Tuning a minibinder against a hemerythrin-like protein

A tryptophan in a loop stands out at an otherwise mostly helical site on our target, a hemerythrin-like domain-containing protein from Actinomycetota. We follow an 83-residue minibinder at this site, with each candidate built on and compared with the best design so far. All structures and binding effects are computed, and none has been tested in the lab.

Target sequence: MSLVQWSDDLKTGVCGVDCQHKALIRMLSGLYSIAEKSQDREVVSEAASLLADFVVEHFQCEEKTMRDIVYPAYESHKKQHDEFACKVAEIVQHFDESGDNGSLTTSVQSYMVPWLIEHFTKTDKEMAGFIAGGPSGKAA

Starting binder: SSRFIRISGISPDVLYKEMGPPEGARENSDGSAVLFFESEEDADKLIEIAKKHNASYSEVPESEAVGSSPLFIFLAFLRLLRR

This is the structural model for those sequences.
């Protein structure tokens, strides 16, 4: 069963953002599959850790863009990023302590996927709309 | 293995609208970009679009894409999936 797939409905219209969103969608489905199938705790832990690292790096890229364009809603957008990254780190730590594949797959399916879809389609689209019509397109 | 394609002479907006995003990208200061595609089909589609728009393209080694932290992490993750 495919947990989540990239679709055009997820596009923000900002190519660099959508590139990383597509990779993150791929990683969510990959982590779910690894955790469903693998009995190698180290492999699952490494995959979860790479996902957490990617999330942090992705958010830093968006936050840099928001600072560069003086995005008015930067602080509220970053707050969402910090809350999600913190929760992902907690989920990974819990797996490292428990080795519980089922808890990890539940966290991916029931928390990470819905949160990211909501964030991509609402919060990031608001940012993308400002980029398209913001400082460089003020009279537009 | 991995498909890394350097492209120039096409607007990112045009490329993006016709095929959507790659799984990785590194923009160069000269206006070209190195794009990563996991699927051979998407890499072939990029080449078709480049030809349509008279854009320059070439397949390049992974070393030309290294220097983007998110792409490096993603490639490491894909190697785990292949084990």
């Amino acid at each position: 069963m495919s947990l989540v797939q990239w679709s055009d409905d997820l596009k923000t219209g900002v190519c660099g953002v959508d590139c990383q969103h597509k990779a993150l969608i791929r990683m969510l489905s990959g982590l779910y599959s690894i955790a469903e199938k693998s009995q190698d705790r180290e492999v699952v832990s490494e995959a979860a850790s790479l996902l957490a690292d990617f999330v942090v790096e992705h958010f830093q890229c968006e936050e840099k863009t928001m600072r560069d364009i003086v995005y008015p809603a930067y602080e509220s957008h970053k707050k969402q990023h910090d809350e999600f990254a913190c929760k992902v780190a907690e989920i990974v730590q819990h797996f490292d302590e428990s080795g519980d594949n089922g808890s990890l797959t539940t966290s991916v399916q029931s928390y990470m996927v819905p949160w990211l879809i909501e964030h991509f389609t609402k919060t990031d689209k608001e940012m993308a709309g400002f980029i398209a019509g913001g400082p460089s397109g003020k009279a537009a | 293995s991995s498909r890394f394609i350097r492209i120039s002479g096409i607007s990112p907006d045009v490329l993006y609208k016709e095929m959507g995003p790659p799984e990785g990208a590194r923009e160069n200061s000269d206006g070209s970009a190195v794009l990563f595609f996991e699927s051979e089909e998407d890499a072939d589609k990029l080449i078709e679009i480049a030809k349509k728009h008279n854009a320059s393209y070439s397949e390049v080694p992974e070393s030309e894409a290294v220097g983007s932290s998110p792409l490096f992490i993603f490639l490491a993750f894909l190697r785990l999936l292949r084990r």

The binder's fourth helix lays Pro70, Ile73, Phe74 and Phe77 across a largely nonpolar patch that includes the target's Met27, Leu50 and Phe54. Elsewhere, binder Tyr16 and Pro21 sit by target Asp18, and acidic side chains pair with target Lys22 and Arg26.

What does P70L/F74H do in the fourth helix? Prediction: computed binding goes down. Leu70 adds target His58 to its contacts, while His74 keeps target Ala23 and Met27 but loses Arg26 and Phe54. A polar histidine may suit those nonpolar neighbours poorly.

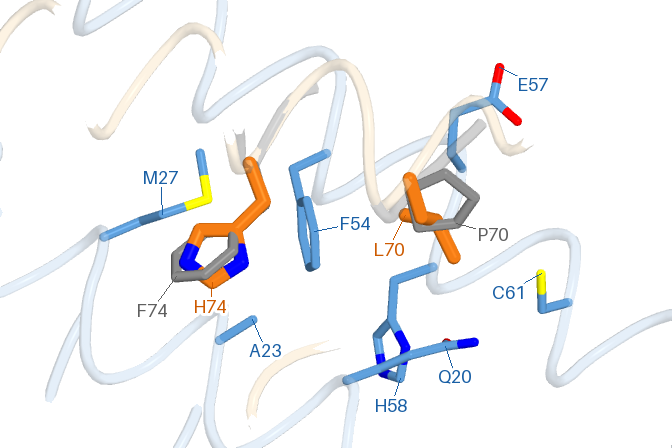
P70L/F74H, with old side chains gray, new ones orange and target residues, including Ala23, Met27 and His58, blue. Dashes in these pictures mark polar contacts in a single prediction; some don't hold up in repeat predictions, and the text doesn't count them.

How about P22A/D42N/P70V, spread over a loop and two helices? Prediction: the effect is negative. Val70 keeps proline's partners, but Ala22 only grazes target Cys19, and neutral Asn42 gives up the salt bridge to target Lys22. Either loss could contribute.

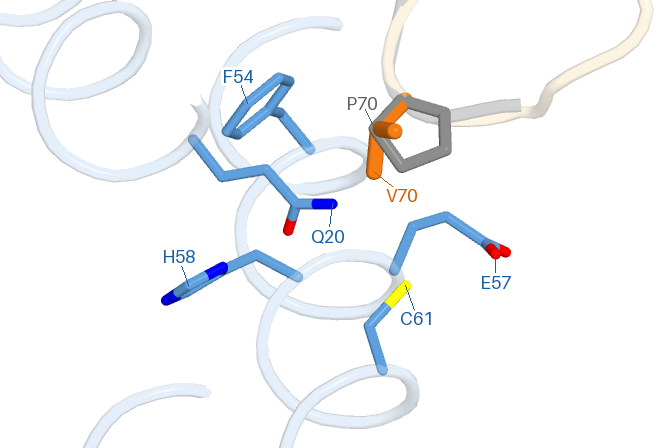
P70V beside target Gln20, Phe54 and Glu57.

What if P70V comes with loop and helix replacements, as G20Q/P70V/F77S? Prediction: this candidate is far less likely to bind, by the model, and cannot be placed reliably. Phe77 ordinarily covers target Met27, Gly30, Leu31, Ala47 and Leu50, a surface that small, polar serine probably cannot fill.

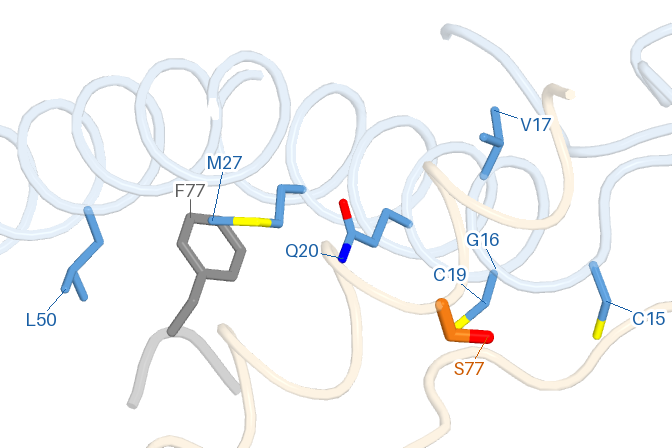
F77S laid onto the earlier pose, with target residues including Cys19, Met27 and Leu50.

How does P21F/F74L/F77Y fare, with a ring kept at 77? Prediction: the modelled interaction gets much weaker, and its geometry is uncertain. Tyrosine may push a hydroxyl into nonpolar surroundings, or phenylalanine may crowd the spot where loop residue Pro21 meets target Trp6. Their effects cannot be separated.

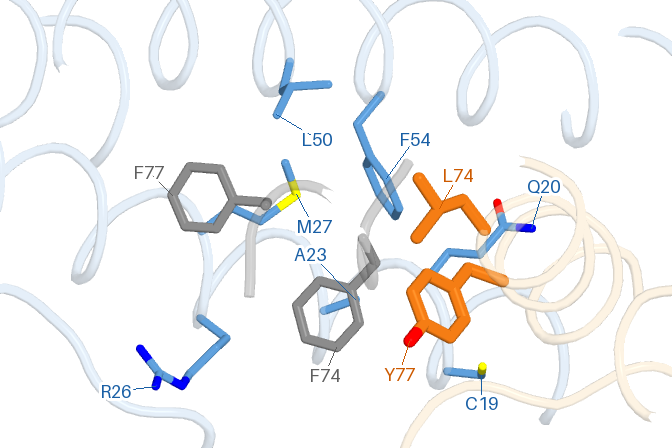
F77Y and F74L laid onto the earlier pose, near target Ala23, Met27 and Leu50.

What follows from Y16F/F74H, in the first and fourth helices? Prediction: the candidate is inferior by the score. Phe16 still touches target Asp18 but lacks the hydroxyl that bonds to it. His74 again puts a polar ring against target Ala23 and Met27, a plausible shared cause with the first candidate.

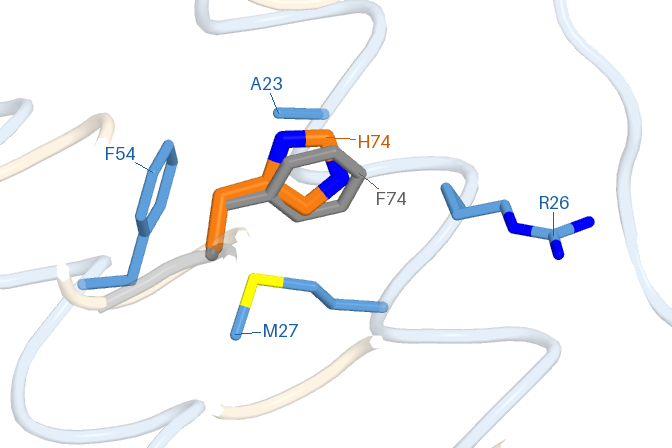
F74H among target Ala23, Arg26, Met27 and Phe54.

And Y16Q/E23Q/G24W, in the first helix and second strand? Prediction: computed binding drops. Gln16 makes no lasting contact, and Gln23 forfeits the salt bridge to target Lys22. Trp24 reaches target Gln20 and Phe54, apparently without compensating.

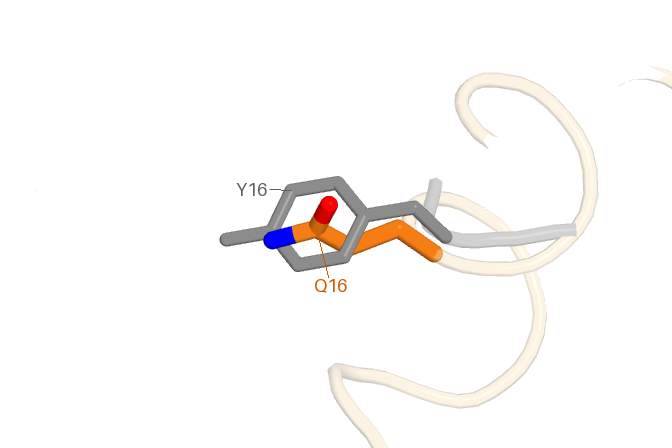
Y16Q, with the old binder laid onto the new pose and no target residue near enough to draw.

Does Y16W/P22I/I73V make a difference? Prediction: computed binding is about level, so the starting design stays. Trp16 rests on target Cys15 and Cys19 without the Asp18 hydrogen bond, and Ile22 only brushes Cys19. In the fourth helix, the shorter Val73 loses target Glu57 but retains Leu50, Asp53 and Phe54. These positions may be tolerant, or the effects may cancel.

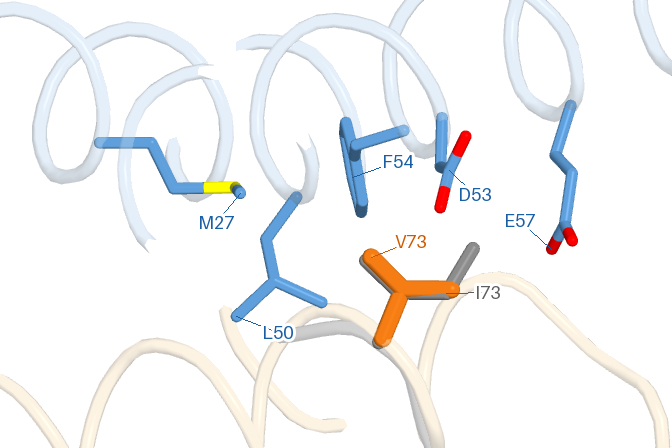
I73V facing target Leu50, Asp53, Phe54 and Glu57.

What happens with P12L/Y16F/P70L? Prediction: the modelled interaction gets stronger, and all three replacements are carried forward. In the first helix, Leu12 touches target Cys15 where proline has no steady partner, and Phe16 settles on Cys15 and Cys19. Leu70 extends to target His58 while keeping Gln20, Phe54 and Glu57. Added nonpolar packing is a likely explanation. Y16F and P70L each appear earlier with F74H, which deepens suspicion of that histidine.

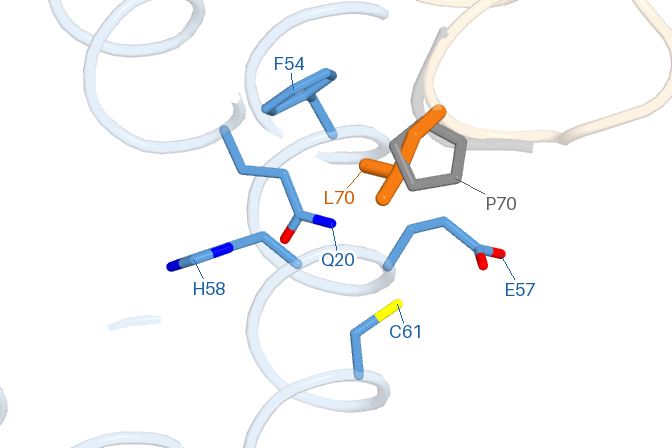
P70L against target Gln20, Phe54, Glu57 and His58.

On this new background, what does D13E/P22A/F77D do? Prediction: the effect is strongly negative, and no dependable pose emerges. Binder Asp13 and Pro22 normally touch target Cys15 and Cys19, respectively, but the likeliest problem is Asp77. Burying a charge by target Met27 and Leu50 would be costly.

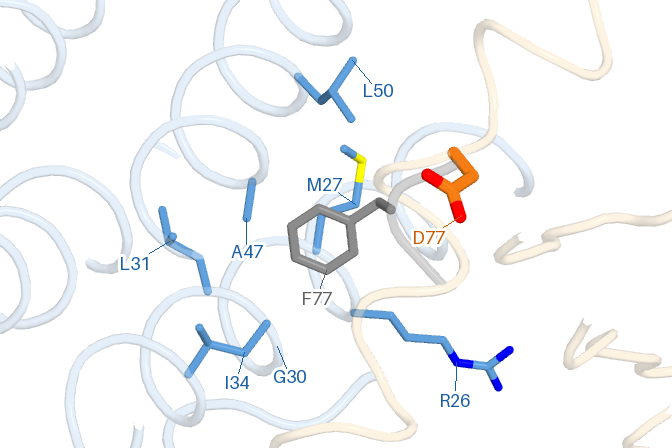
F77D with target Met27, Gly30, Leu31, Ala47 and Leu50.

What about F16I/E23D/F77L, which preserves every charge? Prediction: computed binding falls sharply. The binder shifts, and Leu77 touches target Glu46 and Ala47, away from most of phenylalanine's partners. Ile16 keeps target Cys15, and Asp23 pairs with target Lys22 and Arg26. This suggests that position 77 needs size and shape as well as nonpolar character.

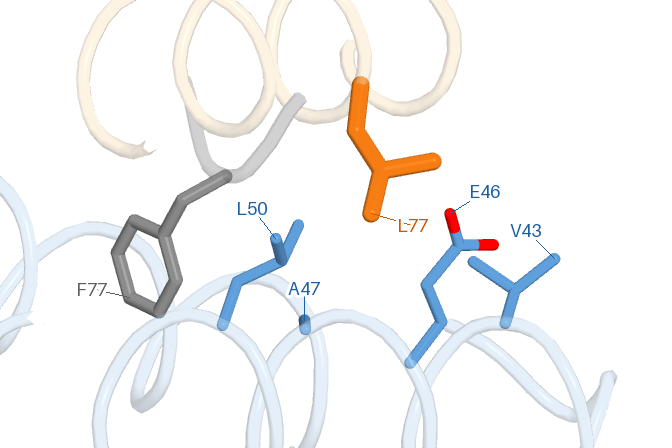
F77L near target Glu46, Ala47 and Leu50, with the old binder laid onto the new pose.

How does E38K/L70D/L78M compare? Prediction: it is far inferior by the score. In a binder loop, Glu38 forms a salt bridge with target Arg26, whereas Lys38 sets positive beside positive. Asp70 hydrogen-bonds to target Gln20 but loses leucine's packing against Glu57 and His58. Met78 keeps its Arg26 contact, so the charge changes are the likelier causes.

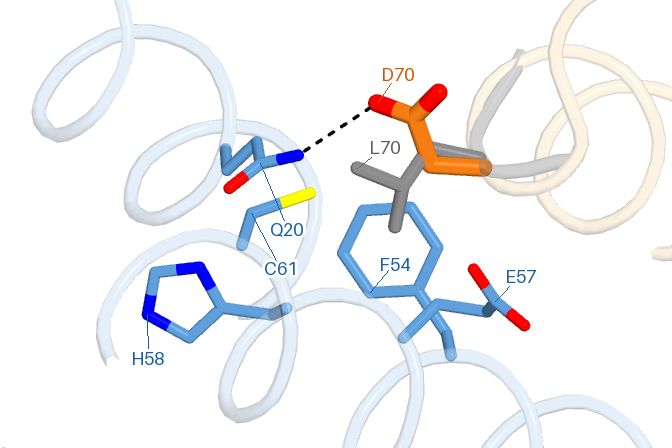
L70D near target Gln20, Phe54, Glu57 and His58.

What comes of E23D/A25M, both in the second strand? Prediction: computed binding goes up, making this the best design so far. The salt bridge from position 23 moves from target Arg26 to Lys22, and Met25 offers target Cys19 a longer side chain than alanine does. Binder Pro21 gains contact with Lys22, while Phe16 leaves Cys19. Either the new charge pairing or fuller packing could be responsible.

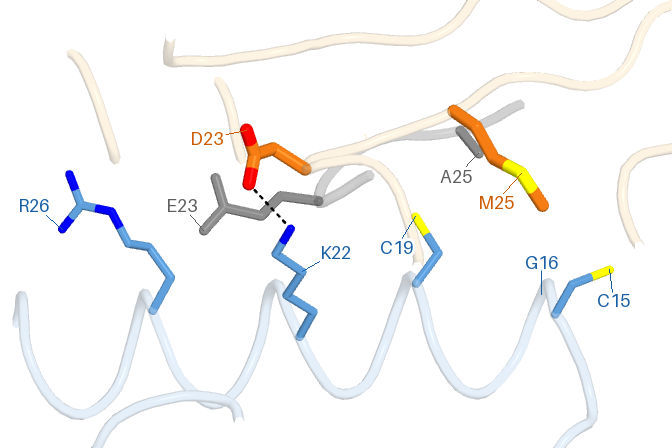
E23D/A25M beside target Cys19, Lys22 and Arg26.

Where does D13I/E38L/L81Y lead? Prediction: the modelled interaction weakens. Ile13 gains packing against target Cys15, and Tyr81, near the end of the fourth helix, keeps target Gly30 and Ile34. Leu38 touches target Arg26 but cannot pair with its charge, again suggesting that an acid is useful here.

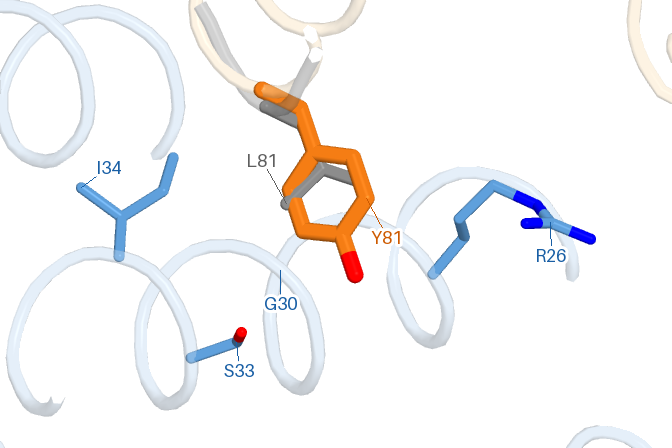
L81Y next to target Gly30, Ser33 and Ile34.

What is the effect of P21V/N54K/F74L? Prediction: it is positive, and these replacements are kept. Val21 holds proline's contacts, including the backbone hydrogen bond to target Lys22, and adds target Lys11. Binder Lys54, in a loop, has no steady target partner. Leu74 loses target Arg26 and Phe54 but stays on Ala23 and Met27. His74 has that same footprint in the first candidate, so polarity may matter more here than reach, though no single replacement can take the credit.

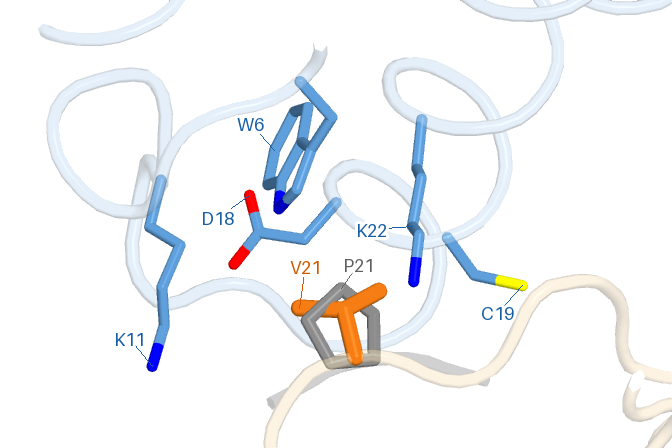
P21V among target Trp6, Lys11, Asp18, Cys19 and Lys22.

How does F16L/G24Y play out? Prediction: binding becomes less likely, by the model. Leu16 still meets target Cys15, and Tyr24, like glycine, only skims Cys19, so their own contacts explain little. The cost may be indirect, as binder Leu12, Met25 and Leu70 lose target Cys15, Cys19 and His58, respectively, although Met25 picks up Cys15.

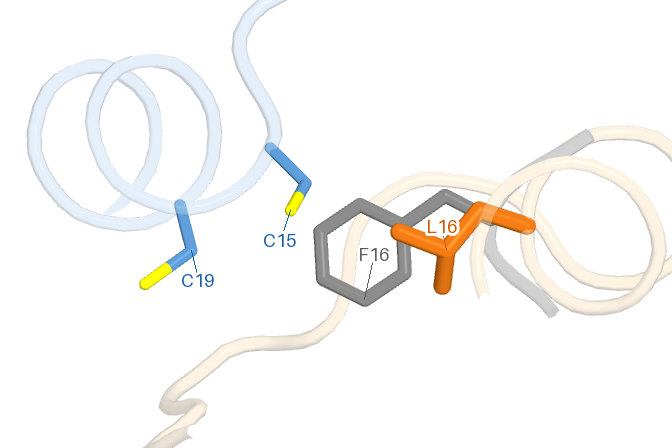
F16L beside target Cys15 and Cys19.

What does V21D/R83V do, in a loop and at the binder's tail? Prediction: computed binding declines. Asp21 keeps the backbone hydrogen bond and forms a salt bridge with target Lys11, but it loses valine's packing and sits near the like charge of target Asp18. Position 83 hardly engages the target in either form, which points toward Asp21.

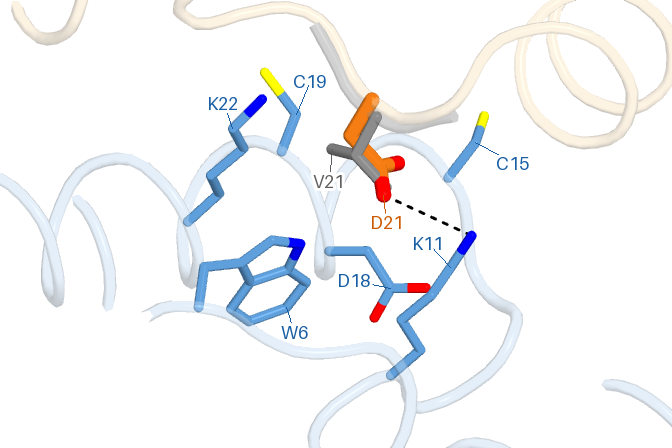
V21D near target Trp6, Lys11, Asp18 and Lys22.

The best design overall carries P12L/Y16F/P21V/E23D/A25M/N54K/P70L/F74L. Its predicted binding is far stronger than that of the start, and its interface is modelled with confidence.

Final binder: SSRFIRISGISLDVLFKEMGVPDGMRENSDGSAVLFFESEEDADKLIEIAKKHKASYSEVPESEAVGSSLLFILLAFLRLLRR

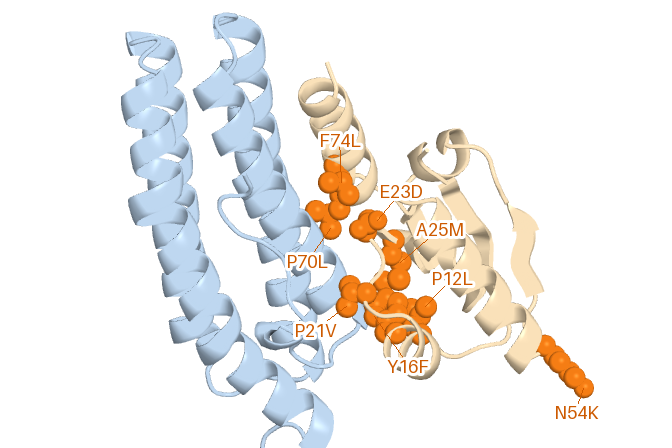
The final complex, with the target pale blue, the binder pale orange and side chains that differ from the start as orange spheres.

The predictions favor a nonpolar fourth helix built around binder Phe77, which covers the target's Met27 and Leu50 patch. Every candidate that replaces it fares far worse, though always alongside other replacements. Leucines at 70 and 74 fit this face, supported by Ile73, Leu80 and Leu81. Around target Trp6, Cys15 and Cys19, the favored binder side chains are also nonpolar: Leu12, Phe16, Val21 and Met25. Acids at binder positions 23 and 38 complement target Lys22 and Arg26. The models argue against acids at 21, 70 or 77, histidine at 74, and removing or reversing the charge at 38.